# Shaping an antibody Fv against a bacteriophage-like protein

The starting design is an antibody Fv whose loops sit against a helical, lysine- and arginine-bearing face of its target, an Enterobacterales protein described as similar to a bacteriophage protein.

Target: MPEYHRARTLKMSVDAVSSLFALMPNLSNEAKQCAAANIVNPIVGFEAVPLPALEEKYYTAGEVGKMLEVSANKIGRVANEHNLKNKQHGKFFLDKSAHSDKQVEAFRYNENGIKALRHLIHGVEVA

Starting design: VH: EVQLVESGGGLVKPGGSLKLSCAASGFKLNDYYASWVRQTPEKRLEWVAMIYDDDGSTYYPDSVKGRFTISRDNAKNTLYLQMSSLRSEDTAMYYCARSDYETSTIYWGQGTLVTVSA VL: DIQMTQSPASQSASLGESVTITCLASQTISNDVAWYQQKPGKSPQLLIYAAKNLADGVPSRFSGSGSGTKFSFKISSLQAEDFVSYYCQQDHGILYTFGGGTKLEIK

Predicted starting complex, target first:
Amino acid sequence: MPEYHRARTLKMSVDAVSSLFALMPNLSNEAKQCAAANIVNPIVGFEAVPLPALEEKYYTAGEVGKMLEVSANKIGRVANEHNLKNKQHGKFFLDKSAHSDKQVEAFRYNENGIKALRHLIHGVEVA
Amino acid sequence: EVQLVESGGGLVKPGGSLKLSCAASGFKLNDYYASWVRQTPEKRLEWVAMIYDDDGSTYYPDSVKGRFTISRDNAKNTLYLQMSSLRSEDTAMYYCARSDYETSTIYWGQGTLVTVSA
Amino acid sequence: DIQMTQSPASQSASLGESVTITCLASQTISNDVAWYQQKPGKSPQLLIYAAKNLADGVPSRFSGSGSGTKFSFKISSLQAEDFVSYYCQQDHGILYTFGGGTKLEIK
């Protein structure tokens, strides 16, 4: 019966993937989910394992400064001067002071923000 | 109120070690780039250590690299400078500093004196 | 490392005169220069950031200019309290560096 074969195929696929992951203890949960989805779903013919939600990576002014070999002060100054602190180039994060109840917003850059800053600081942009 | 208060300075012989402390209040030290700056008796200013707020990366000029170590204790909101293999040219007033890239400013403490003399 | 060459090391002037202090950077650093005043026994205090912008509460007799490698700092109409030391500092690179300083002395 087709349902029996699908169920057996799913079980065998999950067992094989679980055994493989036991050999890879340092793989993140998101990487395991993505790998399991790409292995299992084509075999069983439906989305038995969902793909993880894509997360946009964000970088602090210090991290971008290290990448571009300039200070975090320079990064923040250029971003302010060119109005880069917006949704296209990054996102504000709320930080809470350990010695104050006040919340502090700190802007962090996405890949578009980094590309814009690299161009503005070094004059290099790939079309 | 933002305050930075240095301590731990004193007289030490060449080759010795000393650990400076900087107690921060009015802000979370881990949210800022923190550093040590020294001023020699000749009044020259030297930036001698920096620790980044993101991953705790540390940076040093060649004059102190391998001899000085900056660190912080986030629970105590305190910055440290561990100095070893001290030389007479390390004699200086040592300032704790916070870099605020949102305002393009550096906030300074009052300093603590280190004297390296035989 | 980016070196800042500050000149002169000392300068004499009279009340009401103007003086100009110069810093040369060892590489182009756009406008990434700050100027500090240091009174005896005190920590340095920011006067100018990003080459030309006055810090809050700084009198307008202080000004800065320059970009790239050459930067100037000017005090117009010198007051008695201005006869102290001044430093440039670059904040372009990850490691900050200072000029050698200028001591301003009353004539």
């Amino acid at each position: 019966m087709p349902e029996y074969h699908r169920a057996r195929t799913l079980k065998m696929s999950v067992d094989a993937v679980s055994s493989l992951f036991a050999l890879m203890p340092n793989l993140s949960n998101e990487a395991k989910q993505c790998a399991a989805a790409n292995i299992v779903n084509p075999i069983v013919g439906f989305e038995a394992v969902p793909l993880p939600a894509l997360e946009e990576k964000y970088y602090t002014a210090g991290e971008v400064g290290k990448m571009l070999e300039v200070s975090a002060n320079k990064i923040g100054r250029v971003a302010n001067e060119h109005n880069l602190k917006n949704k296209q180039h990054g996102k504000f994060f709320l930080d809470k002071s350990a010695h104050s109840d006040k919340q502090v917003e700190a802007f962090r850059y996405n890949e578009n923000g980094i590309k814009a800053l690299r161009h503005l600081i070094h004059g290099v942009e790939v079309a | 109120e933002v305050q930075l208060v240095e301590s731990g300075g004193g007289l030490v012989k060449p080759g010795g070690s000393l650990k400076l402390s900087c107690a921060a209040s009015g802000f979370k030290l881990n949210d800022y780039y923190a550093s040590w700056v020294r001023q020699t008796p000749e009044k020259r200013l030297e930036w001698v250590a920096m620790i980044y707020d993101d991953d705790g990366s540390t940076y040093y000029p060649d004059s102190v690299k391998g001899r000085f170590t900056i660190s912080r204790d986030n629970a105590k909101n305190t910055l440290y400078l561990q100095m070893s293999s001290l030389r007479s040219e390390d004699t200086a007033m040592y300032y704790c500093a916070r870099s605020d890239y949102e305002t393009s400013t550096i906030y300074w403490g009052q300093g603590t004196l280190v004297t390296v003399s035989a | 490392d980016i070196q800042m060459t500050q000149s002169p090391a000392s300068q004499s002037a009279s009340l009401g005169e103007s003086v100009t202090i110069t810093c040369l950077a060892s590489q182009t650093i756009s406008n990434d220069v700050a100027w500090y005043q240091q009174k005896p026994g005190k920590s340095p205090q920011l006067l100018i950031y990003a080459a030309k912008n006055l810090a809050d509460g700084v009198p307008s007799r202080f000004s800065g200019s320059g970009s790239g490698t050459k930067f100037s700092f000017k005090i117009s109409s010198l007051q008695a309290e201005d006869f102290v030391s001044y430093y440039c500092q670059q904040d372009h690179g990850i490691l900050y560096t200072f000029g050698g300083g200028t001591k301003l002395e009353i004539k």

Binder residues are marked VH or VL and numbered sequentially along each chain; unmarked residues are the target's. VL Asp32 and VL Asp91 form salt bridges with Arg77, the former also with Lys74. CDR-H2 gathers around Lys66, and VH Tyr101 rests against Ala61, Ala72 and Asn73. Every structure and binding effect here is a prediction model's judgment, not a measurement.

Each candidate applies swaps to the parent, the best design so far.

## VH Asp100Gly and VL His92Tyr/Gly93Thr

What follows from editing both CDR3 loops? Predicted binding is improved, and this candidate becomes the parent. VL Tyr92 keeps the histidine's contacts with Val70 and Ser71 and adds packing against Lys74, while VH Gly100 and VL Thr93 only brush the target. The pose also shifts, so no single swap can be credited.

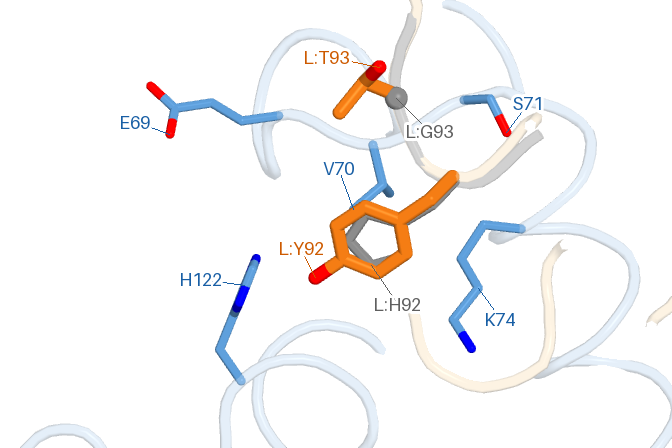
VL His92Tyr/Gly93Thr, with old side chains gray and new ones orange, beside target Val70, Ser71 and Lys74 in blue. Only one of the repeated predictions is pictured each time, with dashes for its possible hydrogen bonds; only those that persist from model to model count as bonds in the text.

## VH Tyr59Phe and VL Asp56Tyr/Asp91Asn

How does removing a hydroxyl and two charges play out? The candidate is predicted to bind far worse, with no reliable pose. In the parent, VH Tyr59 lies against Lys66 and VL Asp56 has no steady partner. VL Asp91 pairs with Arg77, so its lost charge is a likely cause.

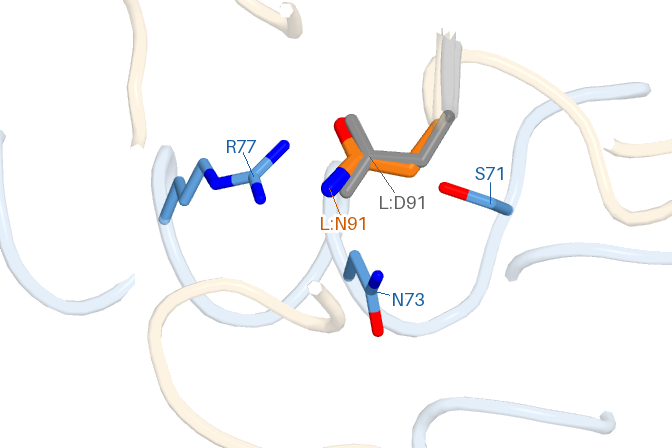
VL Asp91Asn, overlaid on the parent's pose, near target Ser71, Asn73 and Arg77.

## VH Asp54Ala and VL Ser30Tyr/Ile94Leu

What about a more hydrophobic surface? The predicted effect is strongly negative, and placement becomes uncertain. Alanine cannot keep the parent's salt bridge from VH Asp54 to Arg108, and tyrosine may be too bulky where VL Ser30 hydrogen-bonds to Lys74. Leucine may also disturb the fit of VL position 94 against Lys66.

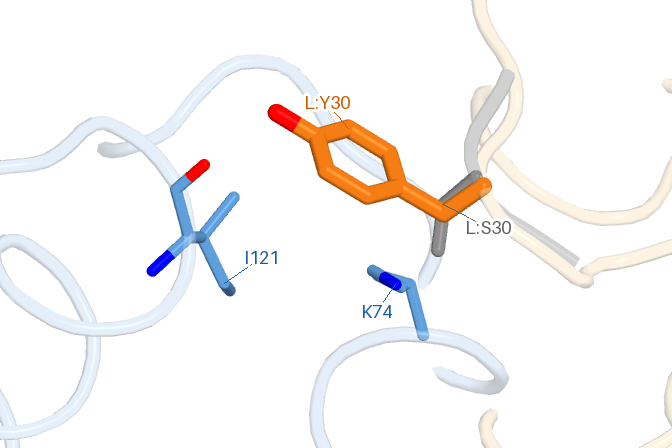
VL Ser30Tyr, overlaid on the parent's pose, near target Lys74 and Ile121.

## VH Tyr52Phe/Asp55Trp/Tyr101Trp

How do different aromatics fare in the heavy loops? Predicted binding is sharply reduced, leaving no dependable pose. VH Tyr52 touches Gly62 in the parent, and VH Asp55 pairs with Lys66. One tryptophan removes that charge; the other may crowd the niche of VH Tyr101 among Ala61, Gly76 and Val104.

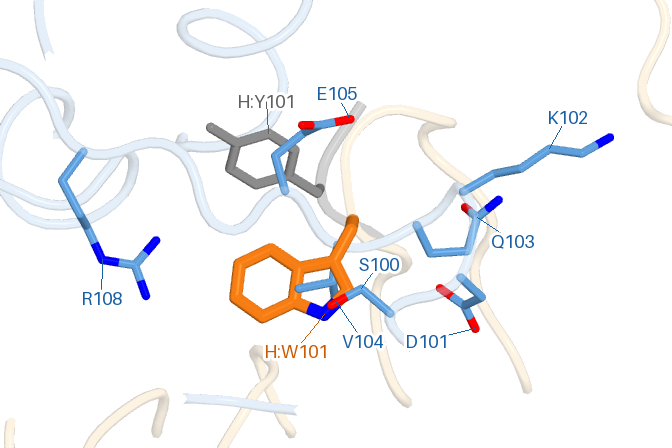
VH Tyr101Trp, overlaid on the parent's pose, near target Gln103, Val104 and Glu105.

## VH Tyr101Phe and VL Tyr92Leu

What if two tyrosines become nonpolar? This candidate is predicted to bind worse. VL Leu92 preserves the tyrosine's contacts, but VH Phe101 loses the hydrogen bonds, including one to Tyr109, and retains packing only with Glu105. The missing VH hydroxyl may have positioned the ring.

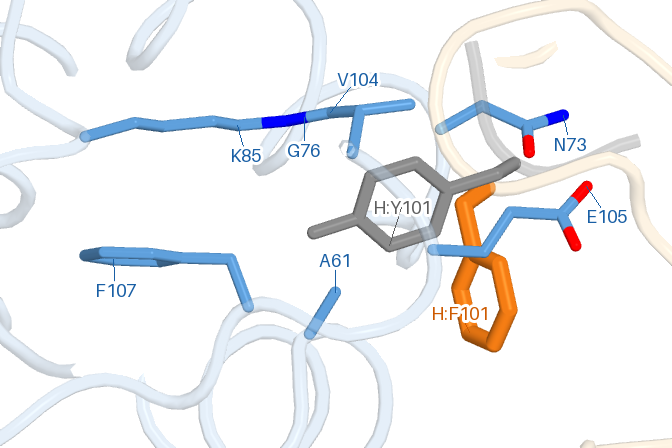
VH Tyr101Phe among target Ala61, Gly76, Val104 and Glu105.

## VH Lys28Thr/Asp53Glu

What comes of dropping a CDR-H1 charge and lengthening a CDR-H2 acid? The predicted effect is positive, and both swaps carry forward. Neither position holds a steady contact before or after, so direct contacts do not explain it. Elsewhere, VH Tyr101 gains a hydrogen bond to Lys85 and VH Glu102 settles against Asn80.

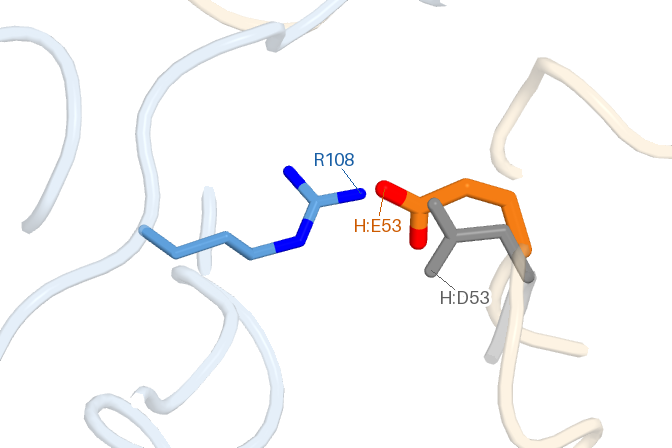
VH Asp53Glu with target Arg108.

## VL Asp32Gly/Tyr49Asn

What do smaller side chains do in CDR-L1 and the framework? Predicted binding is greatly reduced, without a credible pose. VL Tyr49 merely grazes Lys102 in the parent, so losing the salt bridges from VL Asp32 to Lys74 and Arg77 probably matters more.

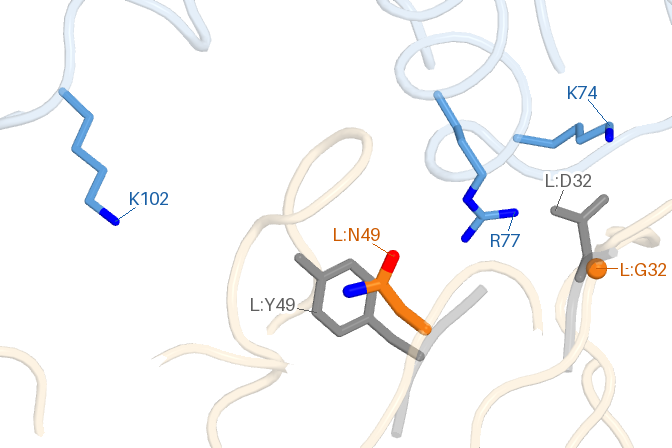
VL Asp32Gly/Tyr49Asn with target Lys74, Arg77 and Lys102.

## VH Gly100Asp/Ile106Leu and VL Thr93Ser

What happens when the original aspartate returns alongside two conservative swaps? The Fv is predicted to bind much worse and cannot be placed reliably. VH Ile106 and VL Thr93 touch the target only lightly. The VH Gly100 backbone hydrogen-bonds to Asn73, a close approach that aspartate may obstruct.

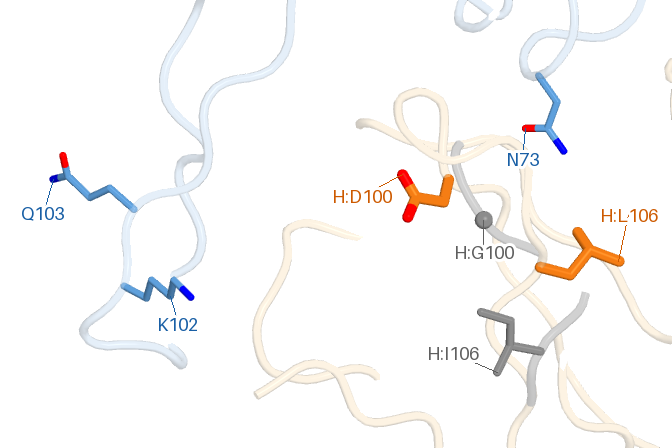
VH Gly100Asp/Ile106Leu near target Asn73, Lys102 and Gln103.

## VH Tyr101Ala/Ser104Leu and VL Tyr96Phe

How do the CDR3 loops respond to three nonpolar replacements? The predicted effect is strongly negative. VH Ala101 gives up the tyrosine's broad packing and its bond to Lys85, while VL Phe96 trades a hydrogen bond to Asn73 for contact with Ser71. New packing between VH Leu104 and Asn73 apparently cannot compensate.

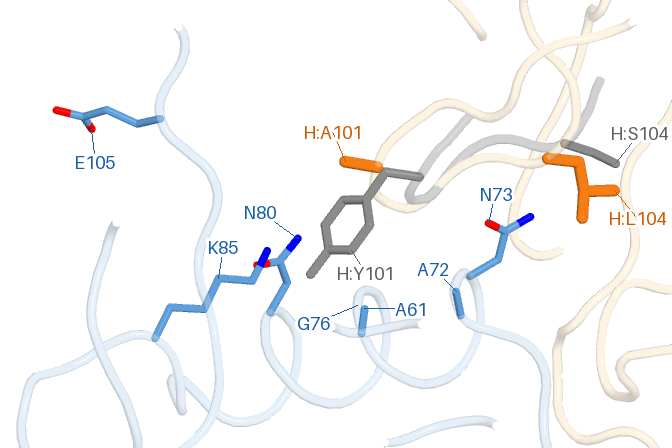
VH Tyr101Ala/Ser104Leu near target Ala72, Asn73 and Lys85.

## VH Tyr33Phe/Ser99Asp and VL Tyr92Phe

What if two hydroxyl-bearing rings become phenylalanine and CDR-H3 gains an acid? Predicted binding is much reduced, and no trustworthy pose emerges. Phenylalanine could plausibly keep the packing of VH Tyr33 on Ala72 and VL Tyr92 on Val70. Suspicion therefore falls on the new charge at VH position 99, near Gln103, though the contacts cannot settle this.

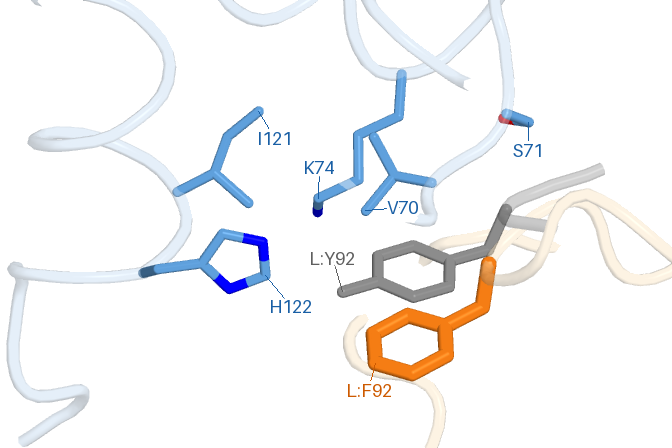
VL Tyr92Phe beside target Val70, Ser71 and Lys74.

## VH Glu102Asp and VL Asp32Lys/Tyr92Phe

What does a charge reversal do alongside two subtler swaps? The candidate is predicted to bind far worse, with its pose unresolved. VL Lys32 would face Lys74 and Arg77, probably turning attraction into repulsion. Shortening VH Glu102 may also strain its links to Asn80 and Lys85.

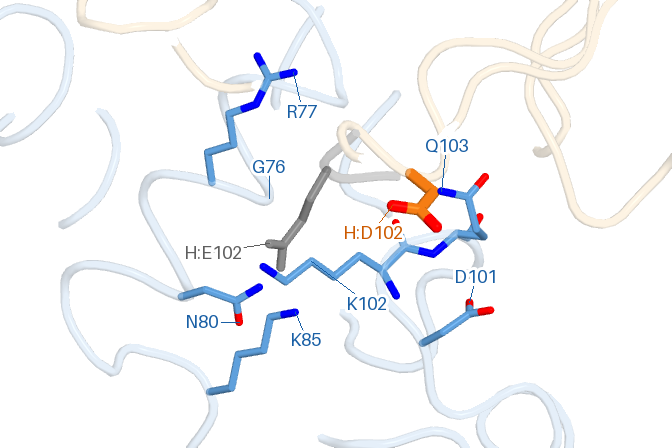
VH Glu102Asp, overlaid on the parent's pose, near target Arg77, Asn80 and Lys85.

## VH Tyr52Leu/Ser104Pro and VL Ile94Asn

How do changes across CDR-H2, CDR-H3 and CDR-L3 combine? Predicted binding is improved, making this the new parent. Where isoleucine only skimmed the surface, VL Asn94 packs against Ser71 and hydrogen-bonds to the Ala72 backbone, a natural partner for an amide. VH Leu52 keeps the Gly62 contact, and VH Pro104, still barely in contact, may stiffen its loop. Any of the three could contribute.

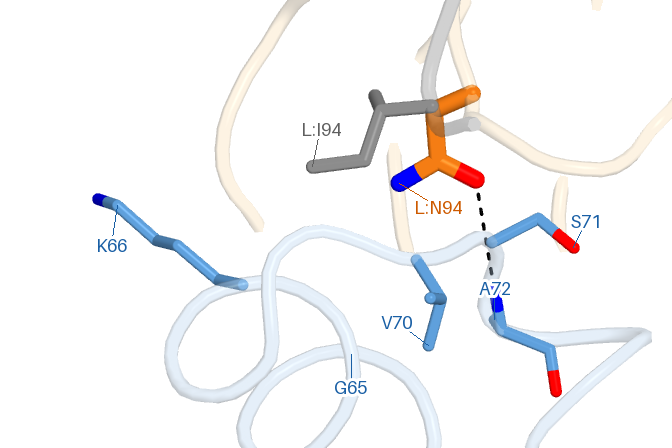
VL Ile94Asn beside target Val70, Ser71 and Ala72.

## VH Tyr33Asn/Gly100Arg and VL Tyr96Phe

What if bulk moves from CDR-H1 to CDR-H3 while CDR-L3 drops a hydroxyl? The predicted effect is negative. VH Arg100 reaches Val104 and Glu105, but all three positions lose their packing or hydrogen bonds with Asn73, which seems to outweigh that gain.

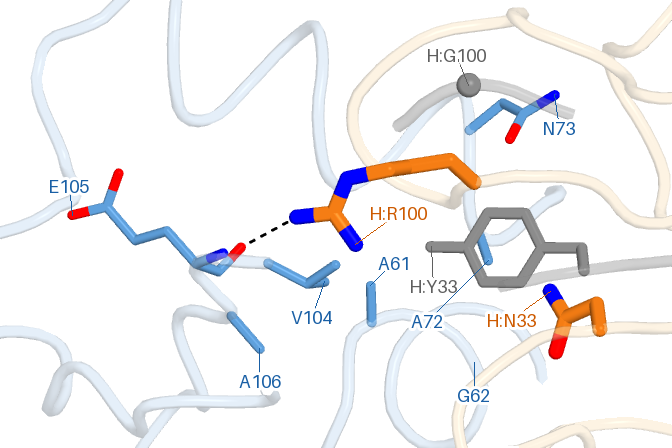
VH Tyr33Asn/Gly100Arg near target Ala72, Asn73, Val104 and Glu105.

## VH Leu52Asn/Tyr101Thr and VL Asp32Glu

How do two small polar residues and a longer acid fare? Predicted binding is steeply reduced, with no convincing pose. VL Glu32 keeps the charge but may misalign it with Lys74 and Arg77. Replacing VH Leu52, against Gly62, or VH Tyr101, now only loosely engaged, could also be responsible.

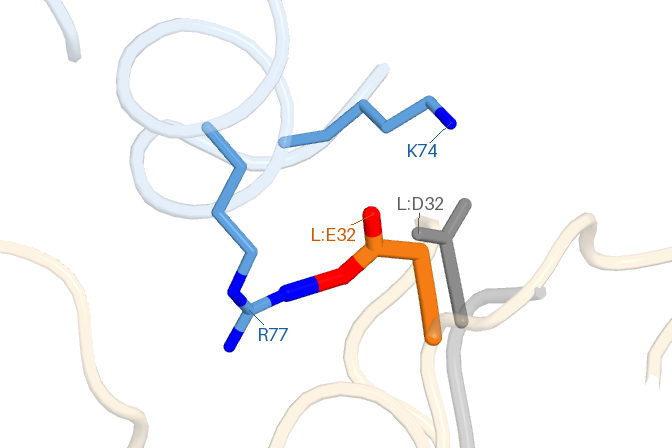
VL Asp32Glu with target Lys74 and Arg77.

## VH Tyr33Phe and VL Ser30Arg/Tyr92Asp

What do two new VL charges and one less VH hydroxyl bring? This candidate is predicted to bind worse. VL Asp92 keeps the backbone bond to Ser71 but loses packing with Val70 and Lys74. VL Arg30 forfeits serine's hydrogen bond to Lys74, and VH Phe33 holds Ala72 but not Asn73. These losses may add up.

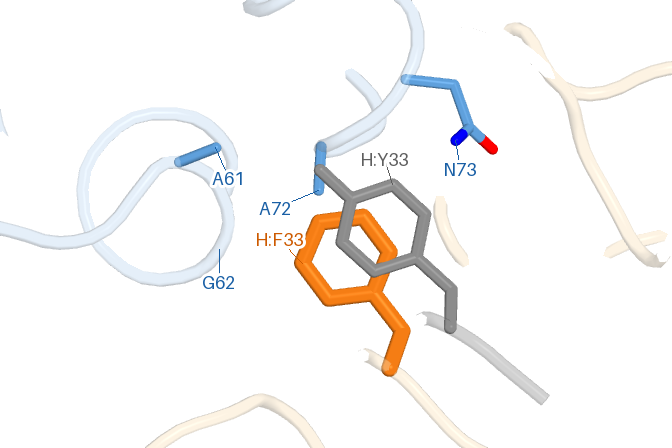
VH Tyr33Phe near target Ala72 and Asn73.

## What the predictions favor

The best design carries VH Lys28Thr/Tyr52Leu/Asp53Glu/Asp100Gly/Ser104Pro and VL His92Tyr/Gly93Thr/Ile94Asn. It is predicted to bind far better than the start, with moderate confidence in the modelled interface.

Its sequence: VH: EVQLVESGGGLVKPGGSLKLSCAASGFTLNDYYASWVRQTPEKRLEWVAMILEDDGSTYYPDSVKGRFTISRDNAKNTLYLQMSSLRSEDTAMYYCARSGYETPTIYWGQGTLVTVSA VL: DIQMTQSPASQSASLGESVTITCLASQTISNDVAWYQQKPGKSPQLLIYAAKNLADGVPSRFSGSGSGTKFSFKISSLQAEDFVSYYCQQDYTNLYTFGGGTKLEIK

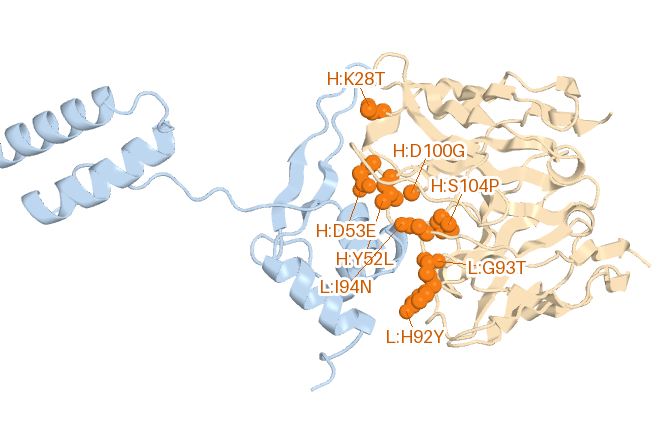
The whole final complex, with the target pale blue, the binder pale orange and side chains changed from the start as orange spheres.

The target stretch from Val70 to Arg77 anchors the interface. The predictions favor aspartates at VL 32 and 91 for its positive charges, a packing side chain such as tyrosine at VL 92, and hydrogen-bonding serine and asparagine at VL 30 and 94. Around Asn73, they favor tyrosines at VH 33, VH 101 and VL 96, with glycine at VH 100. Farther out, VH Asp54 meets Arg108 and VH Glu102 meets Asn80.

They disfavor altering those acids, crowding Asn73, and replacing VH Tyr101. Because every swap comes with others, each single-position preference remains an inference.